Student: What is the starting design, and how does it sit on its target? These are the sequences.

Target, an ankyrin domain protein: MSRIQNNIKQGYTRDFIRAICNSDNDAVLEYLQNGVSATKEAMGTLPIIYAINHNNFGAILLLLKYGATLEKDYLEYGVKSNKEALEFLTILLK

Starting antibody Fv: VH: QVQLQQSGPRLVRPSQTLSLTCAISGDSVRNINKAWSWIRQSPSRGLEWLGRTWLVSTVSNYYAVSVKSRITVNPDTSRNQFTLQLNSVTPEDTALYYCARGAWVSDPAWYFDYWGQGTLVTVSS VL: QSALTQPASVSGSPGQSITISCTGTSSEVEDLEDLSWYQQHPDKAPKVLLYDVSKRPSGVSSRFSGSKSGNTASLTISGLQAEDQADYHCSSLVENNRWVFGGGTKLTVL

The two are predicted to dock like this:
Amino acid sequence: MSRIQNNIKQGYTRDFIRAICNSDNDAVLEYLQNGVSATKEAMGTLPIIYAINHNNFGAILLLLKYGATLEKDYLEYGVKSNKEALEFLTILLK
Amino acid sequence: QVQLQQSGPRLVRPSQTLSLTCAISGDSVRNINKAWSWIRQSPSRGLEWLGRTWLVSTVSNYYAVSVKSRITVNPDTSRNQFTLQLNSVTPEDTALYYCARGAWVSDPAWYFDYWGQGTLVTVSS
Amino acid sequence: QSALTQPASVSGSPGQSITISCTGTSSEVEDLEDLSWYQQHPDKAPKVLLYDVSKRPSGVSSRFSGSKSGNTASLTISGLQAEDQADYHCSSLVENNRWVFGGGTKLTVL
């Protein structure tokens, strides 16, 4: 049983979200490849919201590849005080 | 400064619906980095999380198993508030009811950072 | 019964250290995921003291510290003061996006 599969059985949401918050995008990709949901709420919100709030743009792109979506409300109600994330998302949503 | 101001009746009869409102100032119910919860407190059960609403492109709600068949929590974006409806109440629903904001923090961690003033609701004939 | 078990009461003298435990009693809470502690004075709403087991929000005294071992988390209050007399509640995440609270602990400062 791989470390990722064991983590999934032991409470994957924290380790997956921690990887996003710490910019460990190799681990983020490995979790996604092993079936961890890009769209299921975890630790109180969506994985992509954690990626946005930590300026982890690589994880934003990975999460989008695995089915996450970006919504206009993220720009207006989620990230407007985070200039770097706002610029990235504005370009991405063009 | 964030403030949560509660309103609603203090006495409800058994089998009726308990309805409470939590008005938000200093933040928006549409803030996607926050979720809006109802929590109650009684001497016999202590603090009891009941449910929450999170307004994203669609409304995302979660409820405690013990009340999920009877509870609804709704955002109201036009008034910047959220509500609790608890159907078919019994005397066991007598408690001090709080609304609370759950806040995302920089680590993958989450807690209730602002609370309403509390509303003591008695369920009695 | 709460899925998180706390002692009903603890007591200590000014200047001493005390510890309040919070134990997960079911498989849903034994990991104590996203464990937080709240202080509640009489007639007041709870106020967060610690989150993620041991992290302090801005403005919370370093006299409050937290740890976890196995299925038990601990809140330690050092340099006990009269103003610490309050109820203390732990809380943990259950099944993503649902929360439970412990039964609460009344701290008396003698």

Tutor: The structures and binding effects here are computed, so experiments might show otherwise. H: and L: mark the heavy and light chains, each numbered sequentially, and unprefixed residues are the target's.

The heavy chain supplies most of the interface. In CDR-H1, H:Arg30 forms a salt bridge with Asp73, and H:Ile32 nestles among Ile49, Tyr74, Tyr77 and Gly78. CDR-H2 gathers around Glu41, while CDR-H3 lies against Tyr50 and His54. The light chain reaches Met43 and Arg14. Each trial modifies the template, meaning the best design so far.

Student: What happens with aspartate in place of H:Asn33 in CDR-H1, plus arginine in place of H:Ser57 in CDR-H2?

Tutor: Predicted binding is weaker. H:Asn33 hydrogen-bonds to Asn53 and the Gly78 backbone, and H:Ser57 rests against Glu71. The variant cannot be placed reliably, so its contacts are unknown, and neither replacement can be blamed alone.

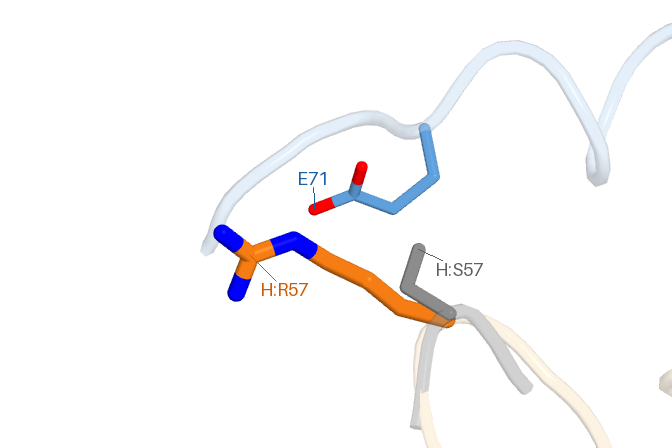
Arginine (orange) in place of H:Ser57 (gray), overlaid on the template's pose, with target Glu71 in blue. In every panel, a dashed line is a polar contact in that particular model; only those that persist from model to model count as bonds in the text.

Student: And arginine in place of H:Trp104, in CDR-H3?

Tutor: Expected affinity is about the same, so the template stays. Tryptophan lies against Tyr50, Asn53 and His54, whereas arginine meets Thr45 and Tyr50, and H:Pro108 gains Met43. The new packing may offset the loss.

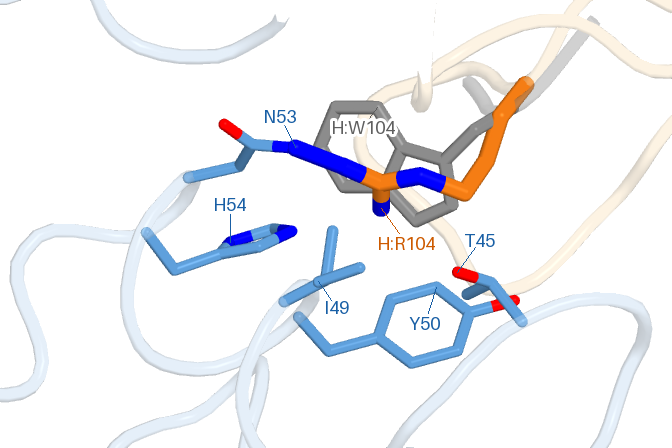
Arginine in place of H:Trp104, with Thr45, Tyr50, Asn53 and His54.

Student: What about valine in place of L:Leu93, in CDR-L3?

Tutor: That is expected to reduce affinity. Leucine makes a hydrophobic contact with Met43. The shorter valine may not reach it, though the variant's pose is uncertain.

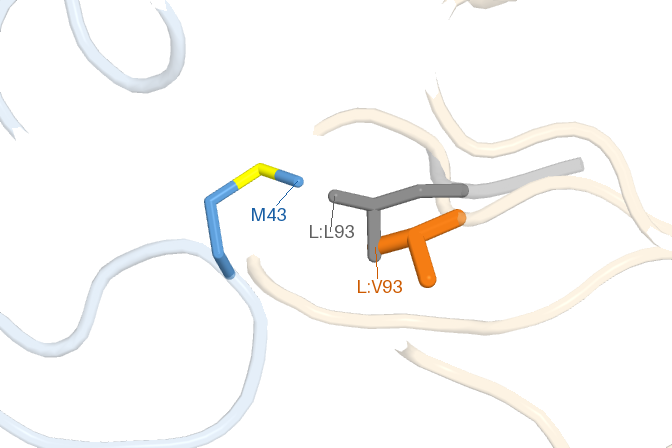
Valine in place of L:Leu93, overlaid on the template's pose beside Met43.

Student: How does lysine in place of H:Arg52, in CDR-H2, fare?

Tutor: Binding is predicted to weaken. Arginine forms a salt bridge with Glu41. Lysine keeps the charge but lacks the broad guanidinium group, so geometry may matter, but there is no dependable pose to confirm this.

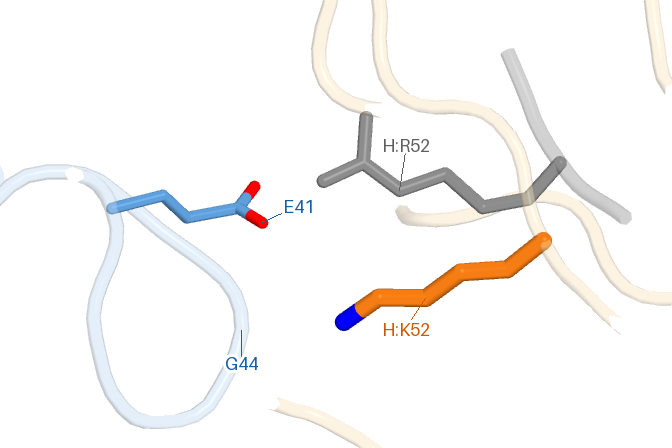
Lysine in place of H:Arg52, with Glu41 and Gly44.

Student: And tyrosine in place of H:Ser106, in CDR-H3?

Tutor: The prediction is weaker binding. The serine's backbone hydrogen-bonds to His54. A bulky ring might disturb the loop, although how this variant sits is unresolved.

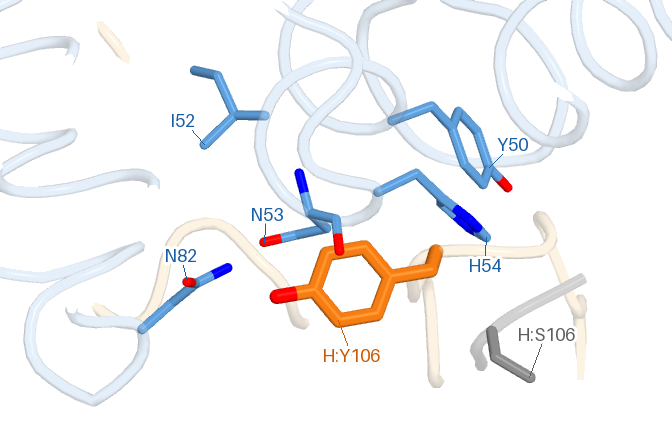
Tyrosine in place of H:Ser106, overlaid on the template's pose near Tyr50, Asn53 and His54.

Student: What does tyrosine in place of H:Trp54, in CDR-H2, do?

Tutor: It is expected to enhance affinity greatly, and this becomes the template. Tryptophan touches Glu41, Thr45 and Leu46. Tyrosine keeps the first two and adds a hydrogen bond to Thr45, while H:Val56 gains Leu46 and Ile49. The smaller, hydroxyl-bearing ring plausibly suits the polar threonine and lets the nearby valine settle against hydrophobic side chains.

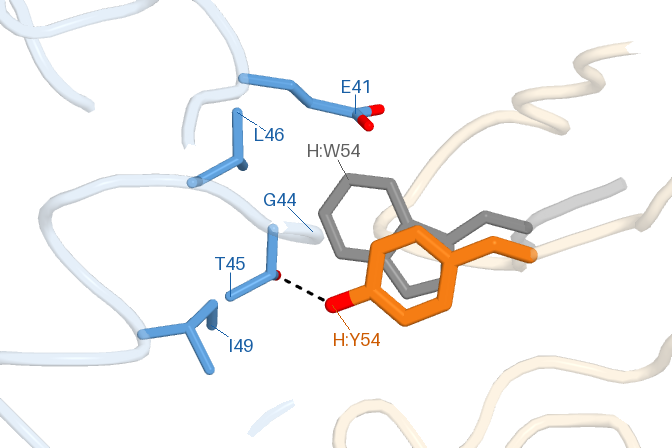
Tyrosine in place of H:Trp54, with Glu41, Thr45 and Leu46.

Student: What about serine in place of H:Val56, in the same loop?

Tutor: Predicted binding weakens. Valine fits against Leu46, Ile49 and Tyr74, while serine only grazes Leu46 and Tyr74, probably being too small and polar for this patch. Elsewhere, H:Ser28 gains contact with Tyr77, but H:Ser106 loses its bond to His54.

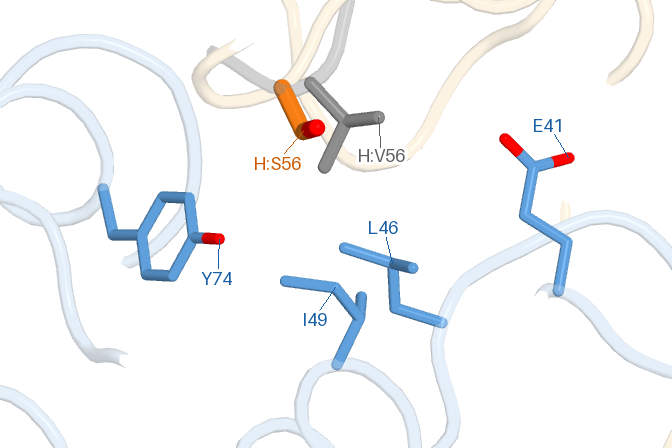
Serine in place of H:Val56, with Leu46, Ile49 and Tyr74.

Student: And glycine in place of both H:Asp107 in CDR-H3 and L:Glu30 in CDR-L1?

Tutor: Predicted binding is stronger, and both enter the template. H:Asp107 only brushes His54, whereas H:Gly107 takes over the backbone hydrogen bond to it from H:Ser106. L:Glu30 has no lasting contact, and its glycine just skims Arg14. Nearby, salt bridges form from L:Asp31 to Arg18 and from L:Asp34 to Arg14, and L:Glu33 leans on Arg18. Glycine's flexibility may let the loops adjust, but the trial does not separate the two replacements.

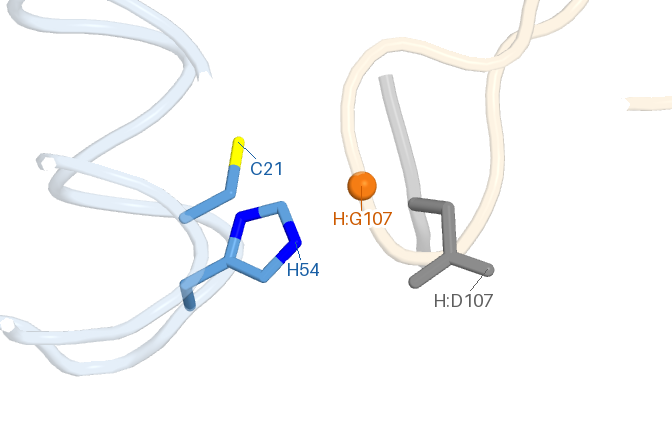
Glycine in place of H:Asp107, with Cys21 and His54.

Student: How about lysine in place of H:Pro108, in CDR-H3?

Tutor: This replacement is expected to reduce affinity. Proline sits against Ile17, Arg18, Met43 and Tyr50, while lysine makes only glancing contact with Arg18, Cys21 and Tyr50. Although L:Glu33 trades its packing on Arg18 for a salt bridge, a flexible, charged side chain seems a poor substitute for the compact ring.

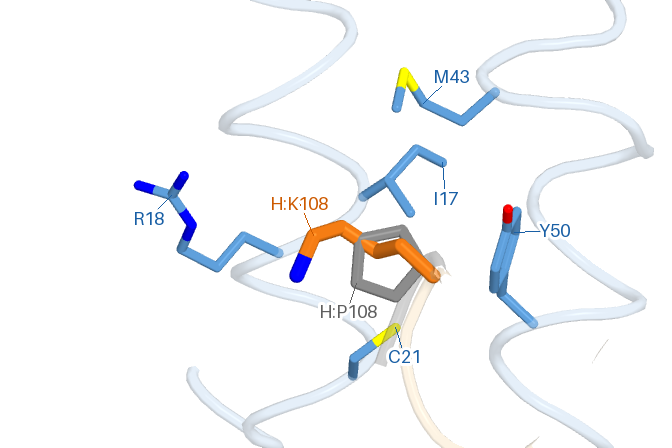
Lysine in place of H:Pro108, with Ile17, Arg18, Cys21, Met43 and Tyr50.

Student: And valine in place of H:Ser57?

Tutor: Predicted binding hardly changes, and the template keeps serine. Either residue touches Glu71, and an added salt bridge between L:Asp34 and Arg18 brings no evident benefit.

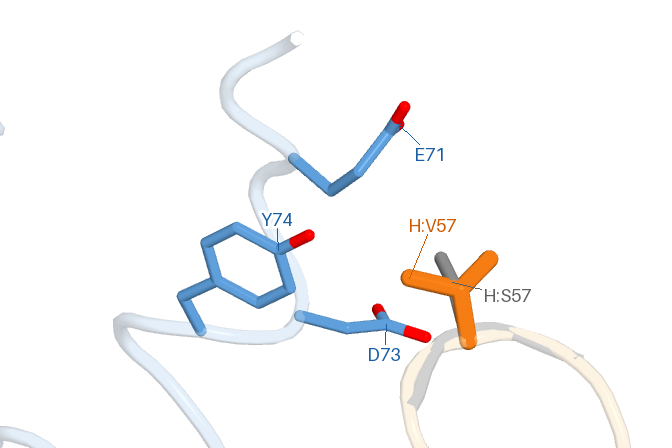
Valine in place of H:Ser57, with Glu71, Asp73 and Tyr74.

Student: What comes of threonine in place of H:Lys34, in CDR-H1?

Tutor: Expected affinity stays level, so lysine remains. Neither residue engages the target consistently, which probably explains the tolerance.

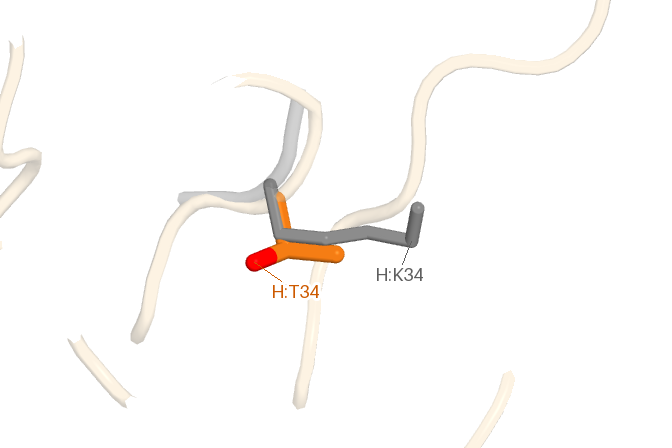
Threonine in place of H:Lys34, with no target residue near enough to show.

Student: And asparagine in place of H:Arg52?

Tutor: Predicted binding is far weaker. In this template, arginine pairs with Glu41 and hydrogen-bonds to the Gly44 backbone, and the short, neutral asparagine does neither. H:Tyr62 picks up a hydrogen bond to Glu41, but H:Tyr54 loses its hold on Thr45 and L:Asp31 its bridge to Arg18. Arginine may therefore help position the wider interface.

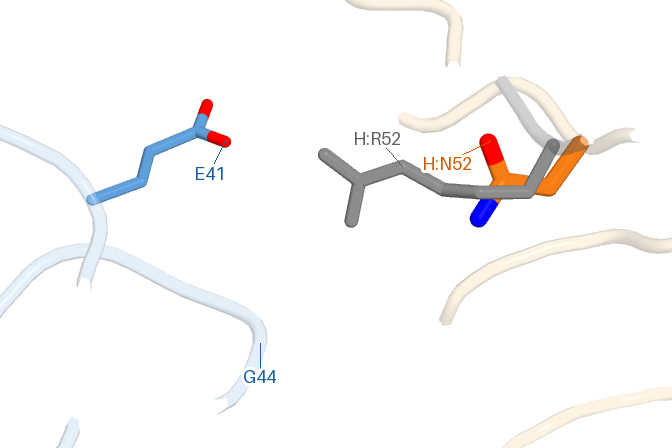
Asparagine in place of H:Arg52, with Glu41 and Gly44.

Student: What about threonine in place of L:Val94, in CDR-L3?

Tutor: It is expected to enhance affinity and joins the template. Valine scarcely reaches Arg14, and threonine has no persistent target contact. H:Arg52 and L:Asn97 both lose hydrogen bonds to the Gly44 backbone, so the contacts do not explain the gain.

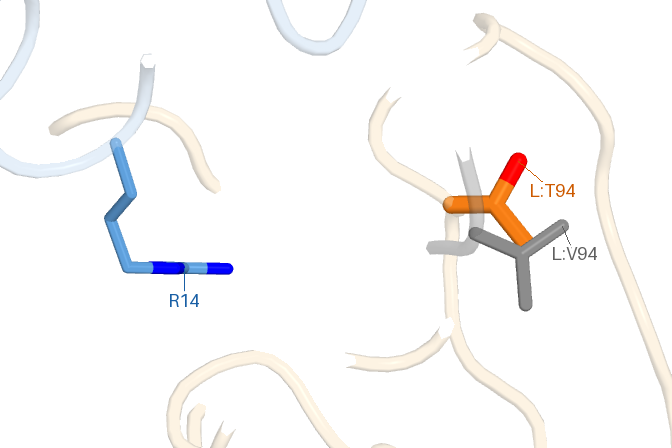
Threonine in place of L:Val94, with Arg14.

Student: And glutamate in place of H:Asn33, together with aspartate in place of H:Gly107?

Tutor: The pair is expected to reduce affinity sharply. Glutamate touches Gly78 but lacks asparagine's hydrogen bonds to that backbone and Asn53, perhaps because a carboxylate cannot donate them. Aspartate loses glycine's backbone bond and merely brushes Cys21 and His54. H:Trp104 exchanges His54 for Ile49, and H:Pro108 gains Ile17. Either replacement, or both, could be responsible.

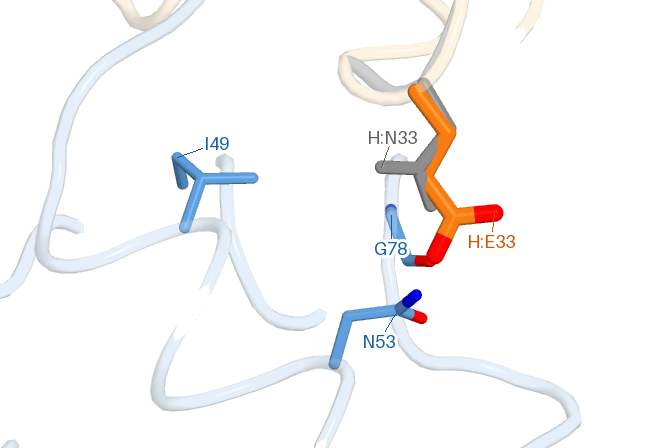
Glutamate in place of H:Asn33, with Ile49, Asn53 and Gly78.

Student: What happens with asparagine in place of H:Trp104, plus methionine in place of L:Asn97 in CDR-L3?

Tutor: Weaker binding is predicted. H:Trp104 covers Asn53 and His54, whereas its replacement hardly reaches Tyr50. Methionine swaps a hydrogen bond to the Glu41 backbone for packing along Glu41 through Gly44. H:Arg52 regains its Gly44 bond, H:Tyr54 touches Glu41, and the L:Val29 backbone bonds to Arg14. Losing the large ring may outweigh these gains, but neither replacement is tested alone.

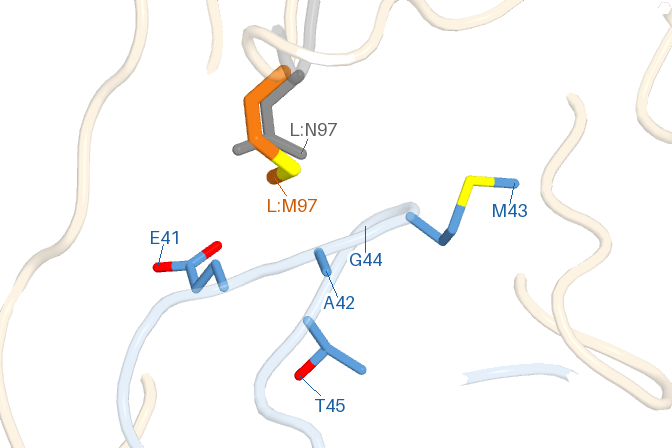
Methionine in place of L:Asn97, with Glu41, Ala42, Met43 and Gly44.

Student: Which design is best overall?

Tutor: The template carrying H:Tyr54, H:Gly107, L:Gly30 and L:Thr94. Its predicted binding is far stronger than the starting design's, and its interface is modelled with confidence.

Its sequence is: VH: QVQLQQSGPRLVRPSQTLSLTCAISGDSVRNINKAWSWIRQSPSRGLEWLGRTYLVSTVSNYYAVSVKSRITVNPDTSRNQFTLQLNSVTPEDTALYYCARGAWVSGPAWYFDYWGQGTLVTVSS VL: QSALTQPASVSGSPGQSITISCTGTSSEVGDLEDLSWYQQHPDKAPKVLLYDVSKRPSGVSSRFSGSKSGNTASLTISGLQAEDQADYHCSSLTENNRWVFGGGTKLTVL

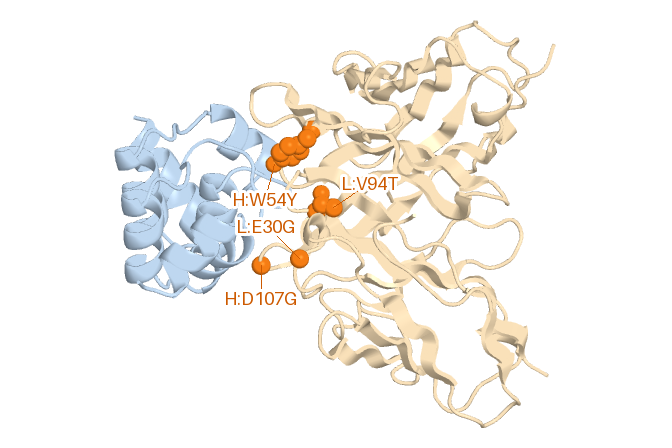
The final complex, with the target pale blue, the binder pale orange and the changed side chains as orange spheres.

Student: So what does this target want from a binder?

Tutor: The predictions favor H:Arg52 opposite Glu41, the hydrogen-bonding ring of H:Tyr54 at Thr45, and hydrophobic side chains such as H:Ile32 and H:Val56 over Ile49 and Tyr74. They also favor compact H:Pro108 near Tyr50 and L:Leu93 on Met43, while L:Thr94 helps for unclear reasons.

Less certainly, since the evidence largely comes from paired replacements, they favor the amide of H:Asn33, a large side chain at H:104, and glycines at H:107 and L:30, with acidic light-chain residues facing Arg14.

They argue against replacing H:Arg52, even with lysine, shrinking H:Val56 or L:Leu93, and putting tyrosine at H:106 or lysine at H:108. Acidic side chains at H:33 and H:107 are also suspect.